User: The target is an RpiB/LacA/LacB family sugar-phosphate isomerase from Parablautia muri.

Target sequence: MKLAIGSDHCGYAMKMKMLPYLQEHHEVTDFGCYSTDMVDFPDIAQQICGAILSGKAERGIMFCSTGCGAVIACNKIKGIRAALCHDVYCAHQCVEHDDVQVIGLGGEVIGYYTAKEVIDSFLEAKFLGDEEFVRRLEKLEHLEAKF

Starting minibinder: GYSRKEIIKIAQKVVKKVAEILKEDDDDKDKKGIVVEIQYDNDGEVYVKIKYGDKEIEFKFNAKNPEQLYEELVEKGFISEEKLEKFLEEVIES

Computed backbone of the complex, before any changes:
């Protein structure tokens, strides 16, 4: 799978620890950070989401302290659905039901091995495509366009 | 050979150093973000793109032999020959 990943400085250690594992199974583009103090999480989120919208990547993962801000930033970008995932169930269900393209997670919230299982669950999942789920995605698009 | 972790570590040192060079002459560096893109190919090949304000640099190098990168950076006008020696000392020393 083509992945876009990134982090702020709080998620950097987790991203770098996960990167070798992701590279074994996926084509990974890393949008930073690389340890710069001047990187704001919305700038990283913009790069990940831009890669998804252009078709350069299929899914994205953003590593932060908690992931909350990253998810907020991603969801400000038209056409992006992002979820905060610290458990396996949300990780696959957010794809299956909501066609989530980006997950945020916090290196201060979960450890490496839990994050690895969350990421595996996210990347293995597929959107179910049932009529109810498609209709709800259309309502999300309407809501986004309205405001 | 080099492990994935070693290739990544070398690539991060290179990206950090090039980013520092791009910021060196900017009085407004506190107010500008930096955008990076790093891809790792087979056999230690690394593609890097860095954007800082109006400055943009894009290059490929082999993490197993990062010294070859410095000649390209000087040739393209991104660093001076004077700064080249400092770059080599910081990038290739483990």
């Amino acid at each position: 799978m083509k992945l876009a990943i990134g982090s702020d400085h709080c998620g950097y250690a987790m991203k770098m620890k996960m990167l070798p594992y992701l590279q074994e199974h996926h084509e990974v583009t890393d949008f930073g950070c690389y340890s710069t103090d001047m990187v704001d999480f919305p700038d990283i989120a913009q790069q990940i989401c831009g890669a998804i919208l252009s078709g350069k990547a299929e899914r994205g993962i953003m590593f932060c302290s908690t992931g909350c801000g990253a998810v907020i930033a991603c969801n400000k970008i038209k056409g992006i659905r992002a979820a905060l995932c610290h458990d396996v169930y949300c990780a696959h269900q957010c794809v299956e039901h909501d066609d989530v393209q980006v997950i945020g997670l916090g290196g201060e919230v979960i450890g490496y091995y839990t994050a690895k299982e969350v990421i595996d669950s996210f990347l293995e999942a597929k959107f179910l495509g049932d009529e109810e789920f498609v209709r709800r995605l259309e309502k999300l698009e309407h809501l986004e366009a309205k405001f | 050979g080099y492990s994935r972790k070693e290739i990544i570590k070398i690539a991060q040192k290179v990206v950090k150093k090039v980013a520092e060079i791009l910021k060196e002459d900017d009085d407004d560096k506190d107010k500008k973000g930096i955008v990076v893109e790093i891809q790792y190919d087979n056999d230690g090949e690394v593609y890097v793109k860095i954007k800082y304000g109006d400055k943009e640099i894009e290059f490929k190098f082999n993490a197993k032999n990062p010294e070859q990168l410095y000649e390209e950076l000087v040739e393209k006008g991104f660093i001076s020959e004077e700064k080249l020696e400092k770059f080599l000392e910081e990038v290739i020393e483990s």

Reply: All structures and binding outcomes here are in silico predictions, based on how a model judges the interface rather than on measurement.

User: The first round puts A11S and Q12N in the binder's first helix and Q39I in its first strand. What happens?

Reply: The predicted effect is strongly negative, with no reliable binding pose. In the starting design, our reference, binder Q12 hydrogen-bonds to target Y12 and rests against M16, while binder A11 has no steady contact. Isoleucine cannot make binder Q39's side-chain hydrogen bond to target T29, which may matter, but the three mutations cannot be separated.

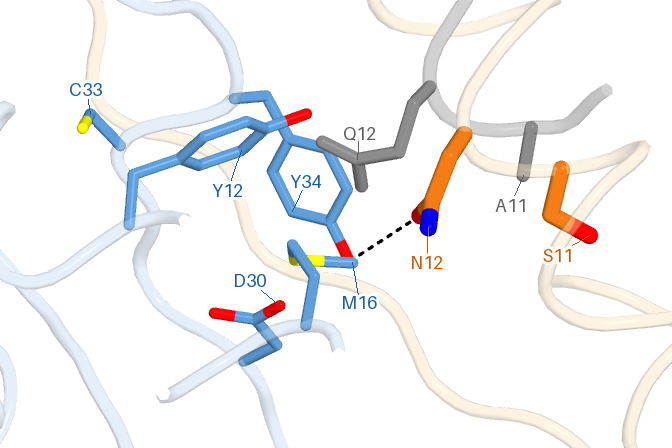
Q12N and A11S near target Y12, M16 and Y34, with old side chains gray, new ones orange and target residues blue. Only one of the repeated predictions is pictured each time, with dashes for its possible hydrogen bonds; a bond that most other predictions lack is treated as absent in the text.

User: What about G33K in a loop, with E37Q and Q39I in the strand?

Reply: This variant underperforms badly in silico and has no dependable pose. Binder G33 makes no steady contact, but E37 lies against target T29 and F31 and forms a salt bridge with target K56. Glutamine removes that charge, so the strand plausibly loses two polar anchors at once.

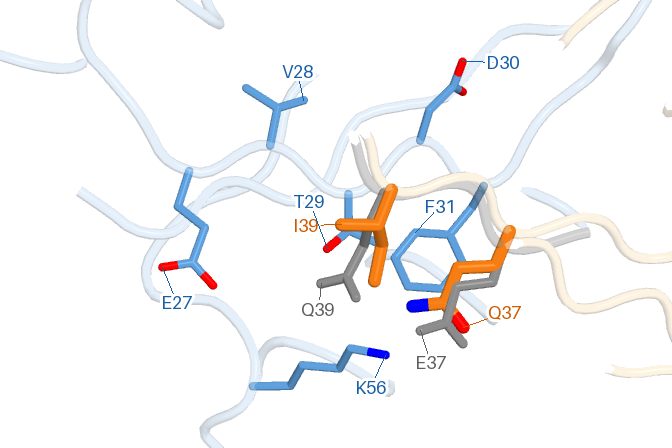
E37Q and Q39I overlaid on the reference pose, near target T29, F31 and K56.

User: And Q12K, D30G and E37I?

Reply: They are predicted to diminish binding sharply, leaving the pose uncertain. Binder D30 is a loop residue without steady target contact. Isoleucine at 37 cannot pair with target K56, and lysine brings a charge beside target Y12 and M16. Either could contribute.

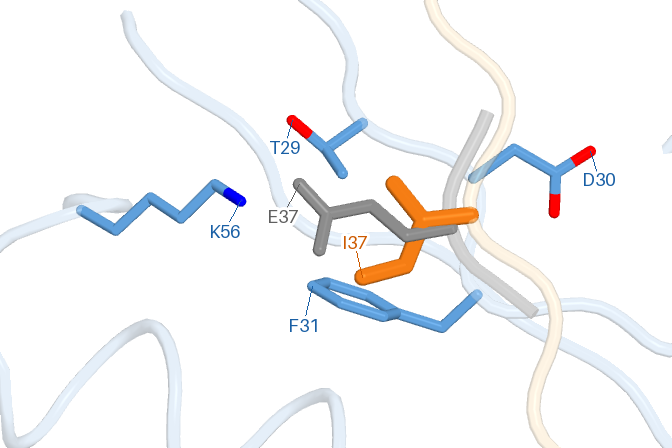
E37I overlaid on the reference pose, near target T29, F31 and K56.

User: How does I8A in the helix fare with V36A and Q39I?

Reply: It falls far below the reference in silico, with no trustworthy pose. Binder I8 packs against target L19 and P20, and binder V36 against target F31 and Y34. Both shrink here, but Q39I is also present, so lost bulk is not necessarily the cause.

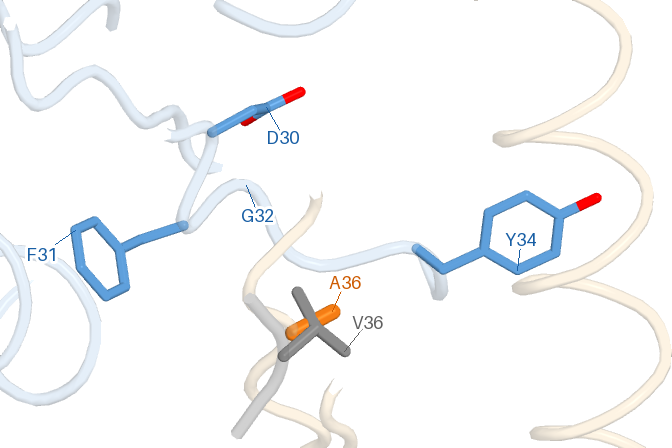
V36A near target F31 and Y34.

User: What do R4K and Q12K in the helix do alongside I38L in the strand?

Reply: Their predicted effect is heavily negative, and no clear pose emerges. Binder R4 lies against target Q23 and E24, and binder I38 shares a backbone hydrogen bond with target D30. Leucine keeps that backbone but favors strands less than isoleucine does. Q12K recurs too, so the cause stays open.

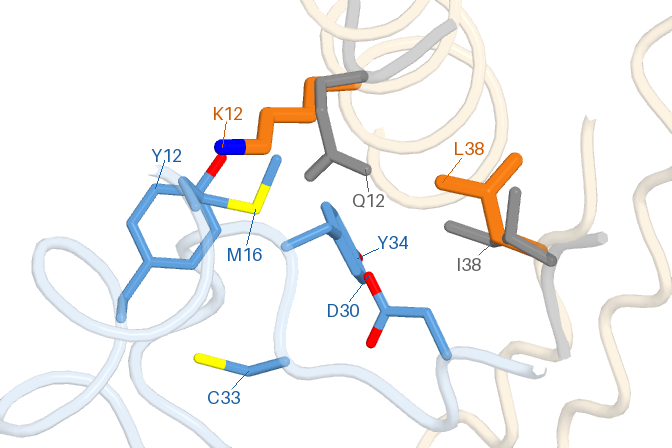
Q12K and I38L overlaid on the reference pose, near target Y12, M16, D30 and Y34.

User: What if Q12N, G33K and V36A are combined?

Reply: The combination outperforms the reference in silico and replaces it. Binder N12 keeps the contacts with target Y12 and M16 and adds Y34. Binder K33 forms a salt bridge with target D43, where glycine offered nothing. Binder A36 gives up target F31 but stays against Y34 and gains a backbone hydrogen bond to it.

Target Y34 also leaves binder K16, A19 and I34, instead hydrogen-bonding with the backbone of binder E37 and packing against I38. Binder I8 additionally reaches target M16. Smaller side chains may let the tyrosine settle against the strand, though no mutation can be credited alone. Each appeared earlier with Q39I, which casts suspicion on that substitution.

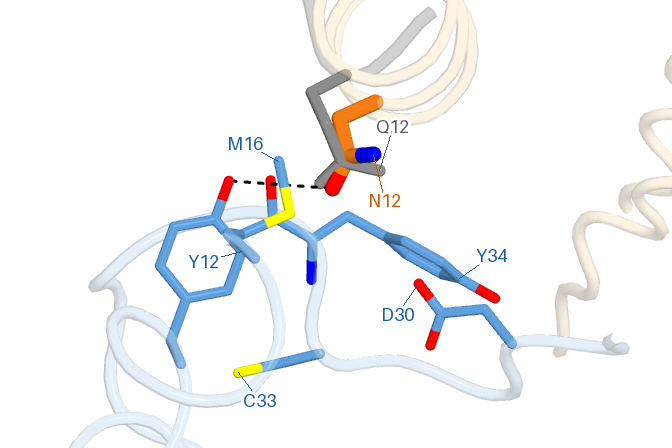
Q12N near target Y12, M16 and Y34.

User: From that reference, what do R4K and Q39L give?

Reply: A steep drop in predicted binding, without a reliable pose. Lysine keeps the charge of binder R4 but lacks the broad guanidinium group that can lie along target Q23 and E24. Binder Q39 now only grazes target V28, T29 and K56, so its contacts offer little explanation.

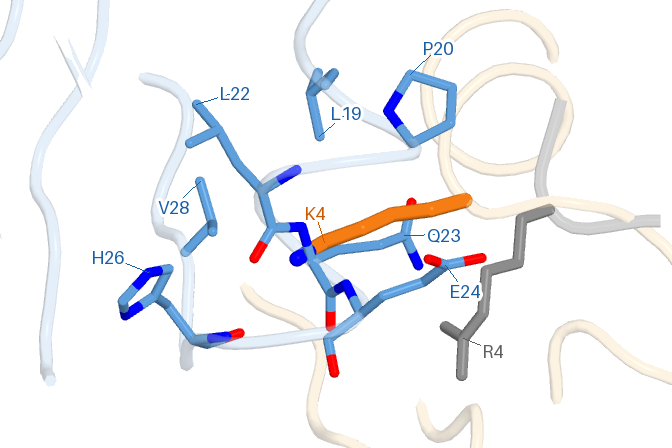
R4K overlaid on the reference pose, near target P20, Q23 and E24.

User: How about K5L in the helix, K33E in the loop and Y40W in the strand?

Reply: The predicted effect is severely negative, and the pose is unresolved. K33E turns the partner of target D43 into a like charge, which probably repels it. Tryptophan may also crowd target L19 and Q23, where binder Y40 fits, and K5L alters a contact with target P20.

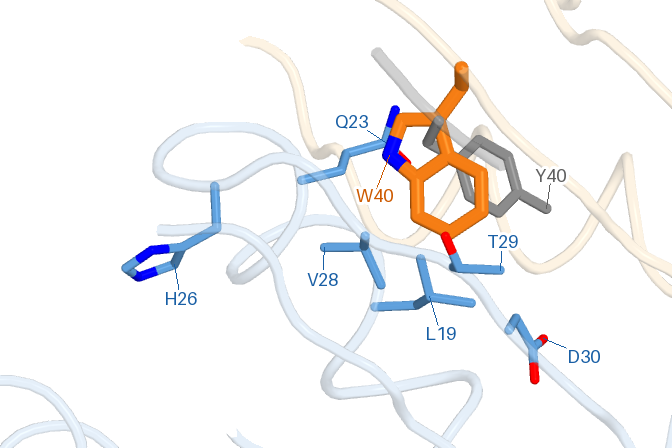
Y40W overlaid on the reference pose, near target L19, Q23 and V28.

User: And R4P, K33R and E37Y?

Reply: These underperform by a wide margin in silico, with no credible pose. Arginine could in principle still pair with target D43. However, proline removes the long side chain beside target Q23 and E24, and tyrosine forfeits the salt bridge to target K56, making those two likelier causes.

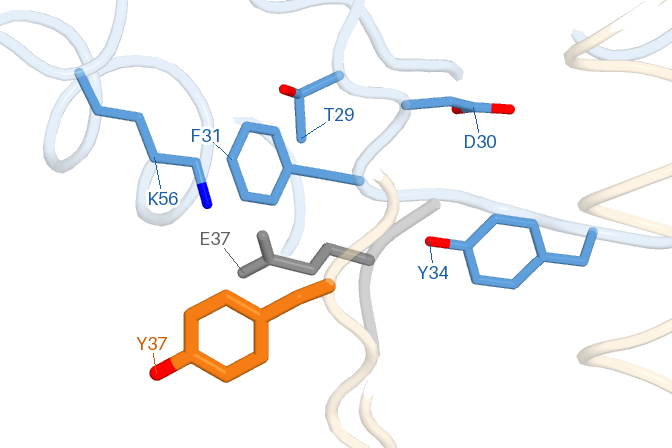
E37Y overlaid on the reference pose, near target T29, F31 and K56.

User: What comes of I8M, N12M and Y40Q?

Reply: They are predicted to diminish binding greatly, and the model finds no secure pose. Methionine cannot reproduce binder N12's hydrogen bond to target Y12, and glutamine removes the ring beside target L19 and Q23. I8M changes the packing on target M16, L19 and P20 as well, so blame may be shared.

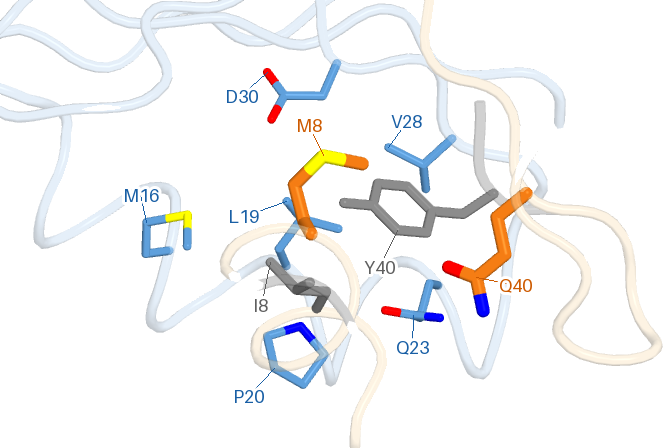
Y40Q and I8M overlaid on the reference pose, near target M16, L19, P20 and Q23.

User: What about V35D in the strand and N42S in the following loop?

Reply: The pair has a large negative predicted effect and no convincing pose. Binder V35 only brushes target Q47, and binder N42 only brushes target Q23, H26 and E27, so contacts explain little. Aspartate is a poor strand former and might unsettle the binder itself.

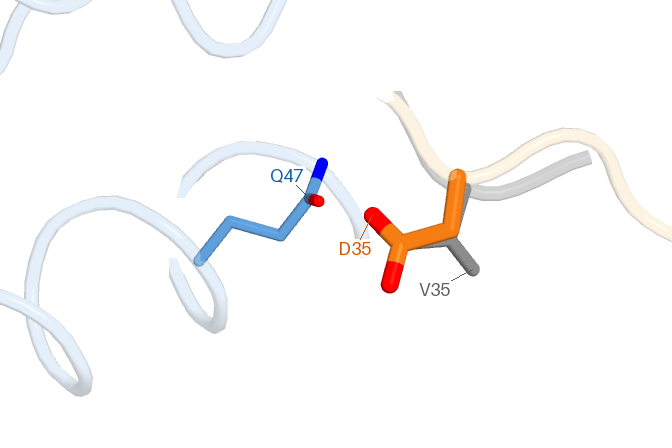
V35D overlaid on the reference pose, near target Q47.

User: Do R4Y, K33H and I38L change the picture?

Reply: They underperform severely in silico, leaving no dependable pose. Histidine is mostly neutral and probably a weaker partner for target D43. Tyrosine removes the positive charge near target E24, and leucine reshapes a side chain that now packs against target Y34. None is tested alone.

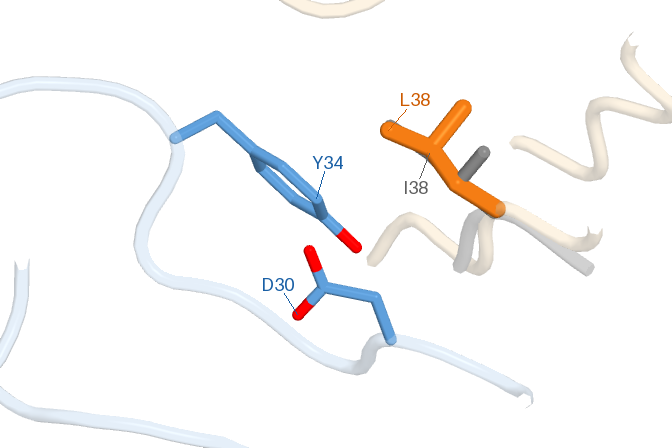
I38L near target D30 and Y34.

User: What happens with I8A and N12Q?

Reply: Predicted binding diminishes greatly, although a pose is retained. Binder A8 only skims target M16 and L19, whereas isoleucine packed against both and P20. Binder Q12 keeps the contacts with target Y12, M16 and Y34. Binder Q39 and Y40 gain packing on target T29 and V28 respectively, but binder E37's backbone hydrogen bond to target Y34 disappears. The longer glutamine may disturb the seating of that tyrosine.

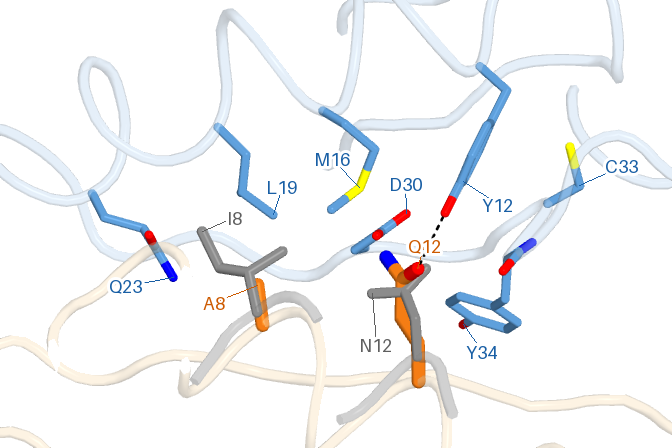
N12Q and I8A near target Y12, M16, L19 and Y34.

User: And I8A with D41T in the strand?

Reply: This pair is predicted to boost binding and becomes the reference. Binder D41 sat close to the like charge of target E27, whereas neutral, strand-friendly threonine touches it only lightly. Binder A8 again makes little contact with target M16 and L19. Relief of repulsion is a plausible explanation, though D41T is not isolated. Alanine at 8 is evidently tolerated here, which adds suspicion to N12Q in the previous round.

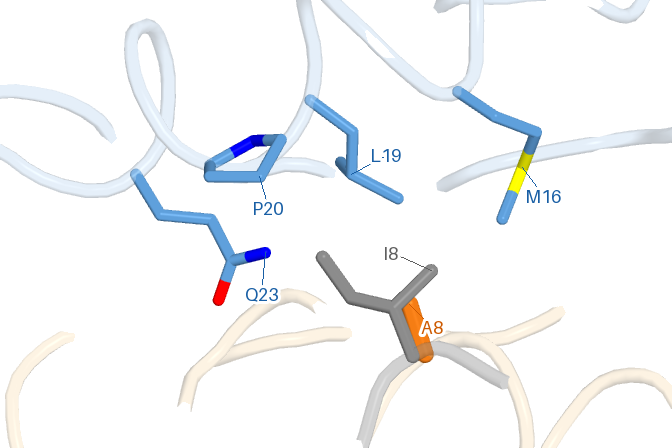
I8A near target M16, L19 and P20.

User: What do K5A in the helix and N65D in a loop do?

Reply: The predicted effect is essentially neutral, so the reference stays. Binder position 5 makes only marginal contact with target P20 as either lysine or alanine, and position 65 has no steady contact before or after. Both appear peripheral.

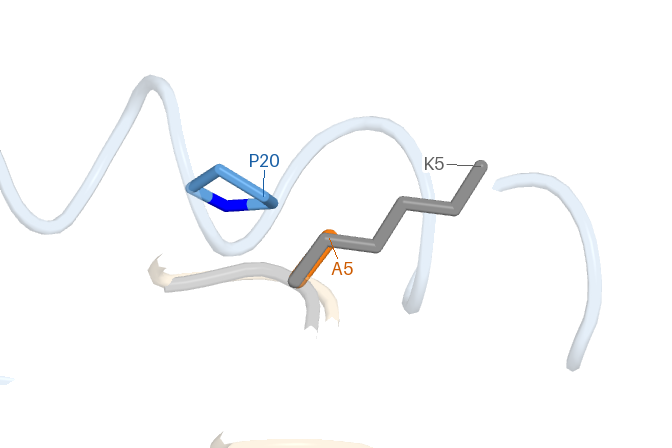
K5A near target P20.

User: How about K9A in the helix with E37Q?

Reply: The variant underperforms drastically in silico and lacks a reliable pose. Binder K9 has no steady target contact, while glutamine at 37 keeps glutamate's shape but loses the charge that pairs with target K56. That points to the salt bridge, although K9A could affect the binder's helix.

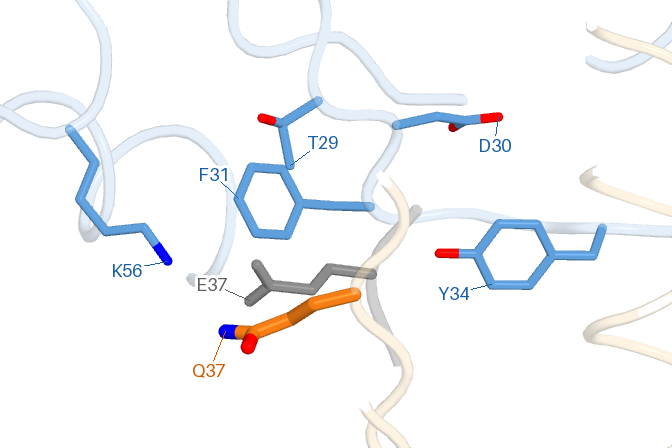
E37Q overlaid on the reference pose, near target T29, F31 and K56.

User: And K33Y, E37K and Y40F?

Reply: The predicted effect is strongly negative, with no settled pose. K33Y removes the charge facing target D43, and E37K places a positive charge against target K56. With both salt bridges probably gone, little can be learned about losing the hydroxyl of binder Y40.

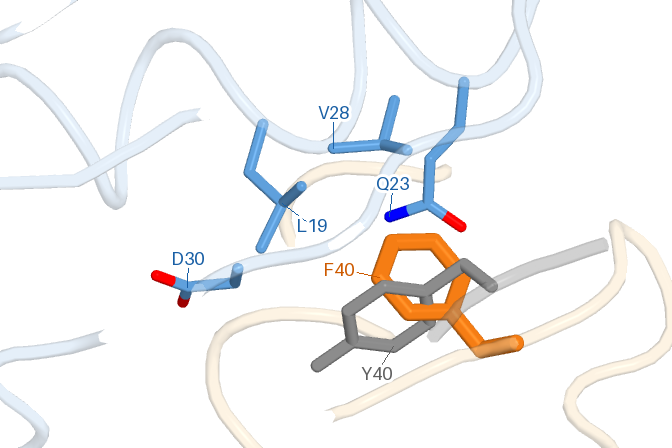
Y40F overlaid on the reference pose, near target L19, Q23 and V28.

User: Which design comes out best, and what does this target want?

Reply: The best carries I8A, Q12N, G33K, V36A and D41T. It far outperforms the starting design in silico and has a confidently predicted interface.

Final sequence: GYSRKEIAKIANKVVKKVAEILKEDDDDKDKKKIVAEIQYTNDGEVYVKIKYGDKEIEFKFNAKNPEQLYEELVEKGFISEEKLEKFLEEVIES

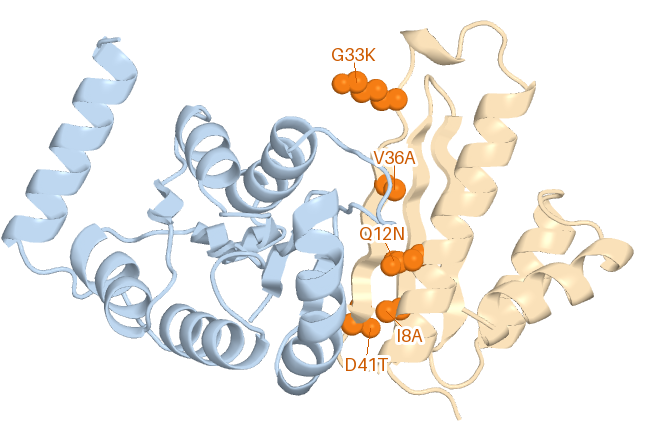
The final complex, with the target pale blue, the binder pale orange and side chains that differ from the start as orange spheres.

The predictions favor a binder strand paired with the target's, with backbone hydrogen bonds from binder I38 to target D30 and from binder Y40 to target V28. Target Y34 is the hub, packed by binder N12, V15, A36 and I38 and hydrogen-bonded to the backbone at 36 and 37. A short amide at binder 12, which also bonds to target Y12, and a small residue at 36 seem to suit it.

They also favor complementary charges: binder E37 against target K56, binder K33 against target D43, and a neutral residue at binder 41 near target E27. Binder R4 covers target P20, Q23 and E24, the ring of binder Y40 covers target L19 and Q23, and binder N42 rests on target E27. Binder positions 5 and 8 can be small.

The predictions argue against removing or reversing either salt bridge, longer side chains at binder 12, hydrophobic replacements at 39, aspartate at 35, and replacing R4, I38 or Y40. Since every round changes several residues, these preferences are inferences from combinations.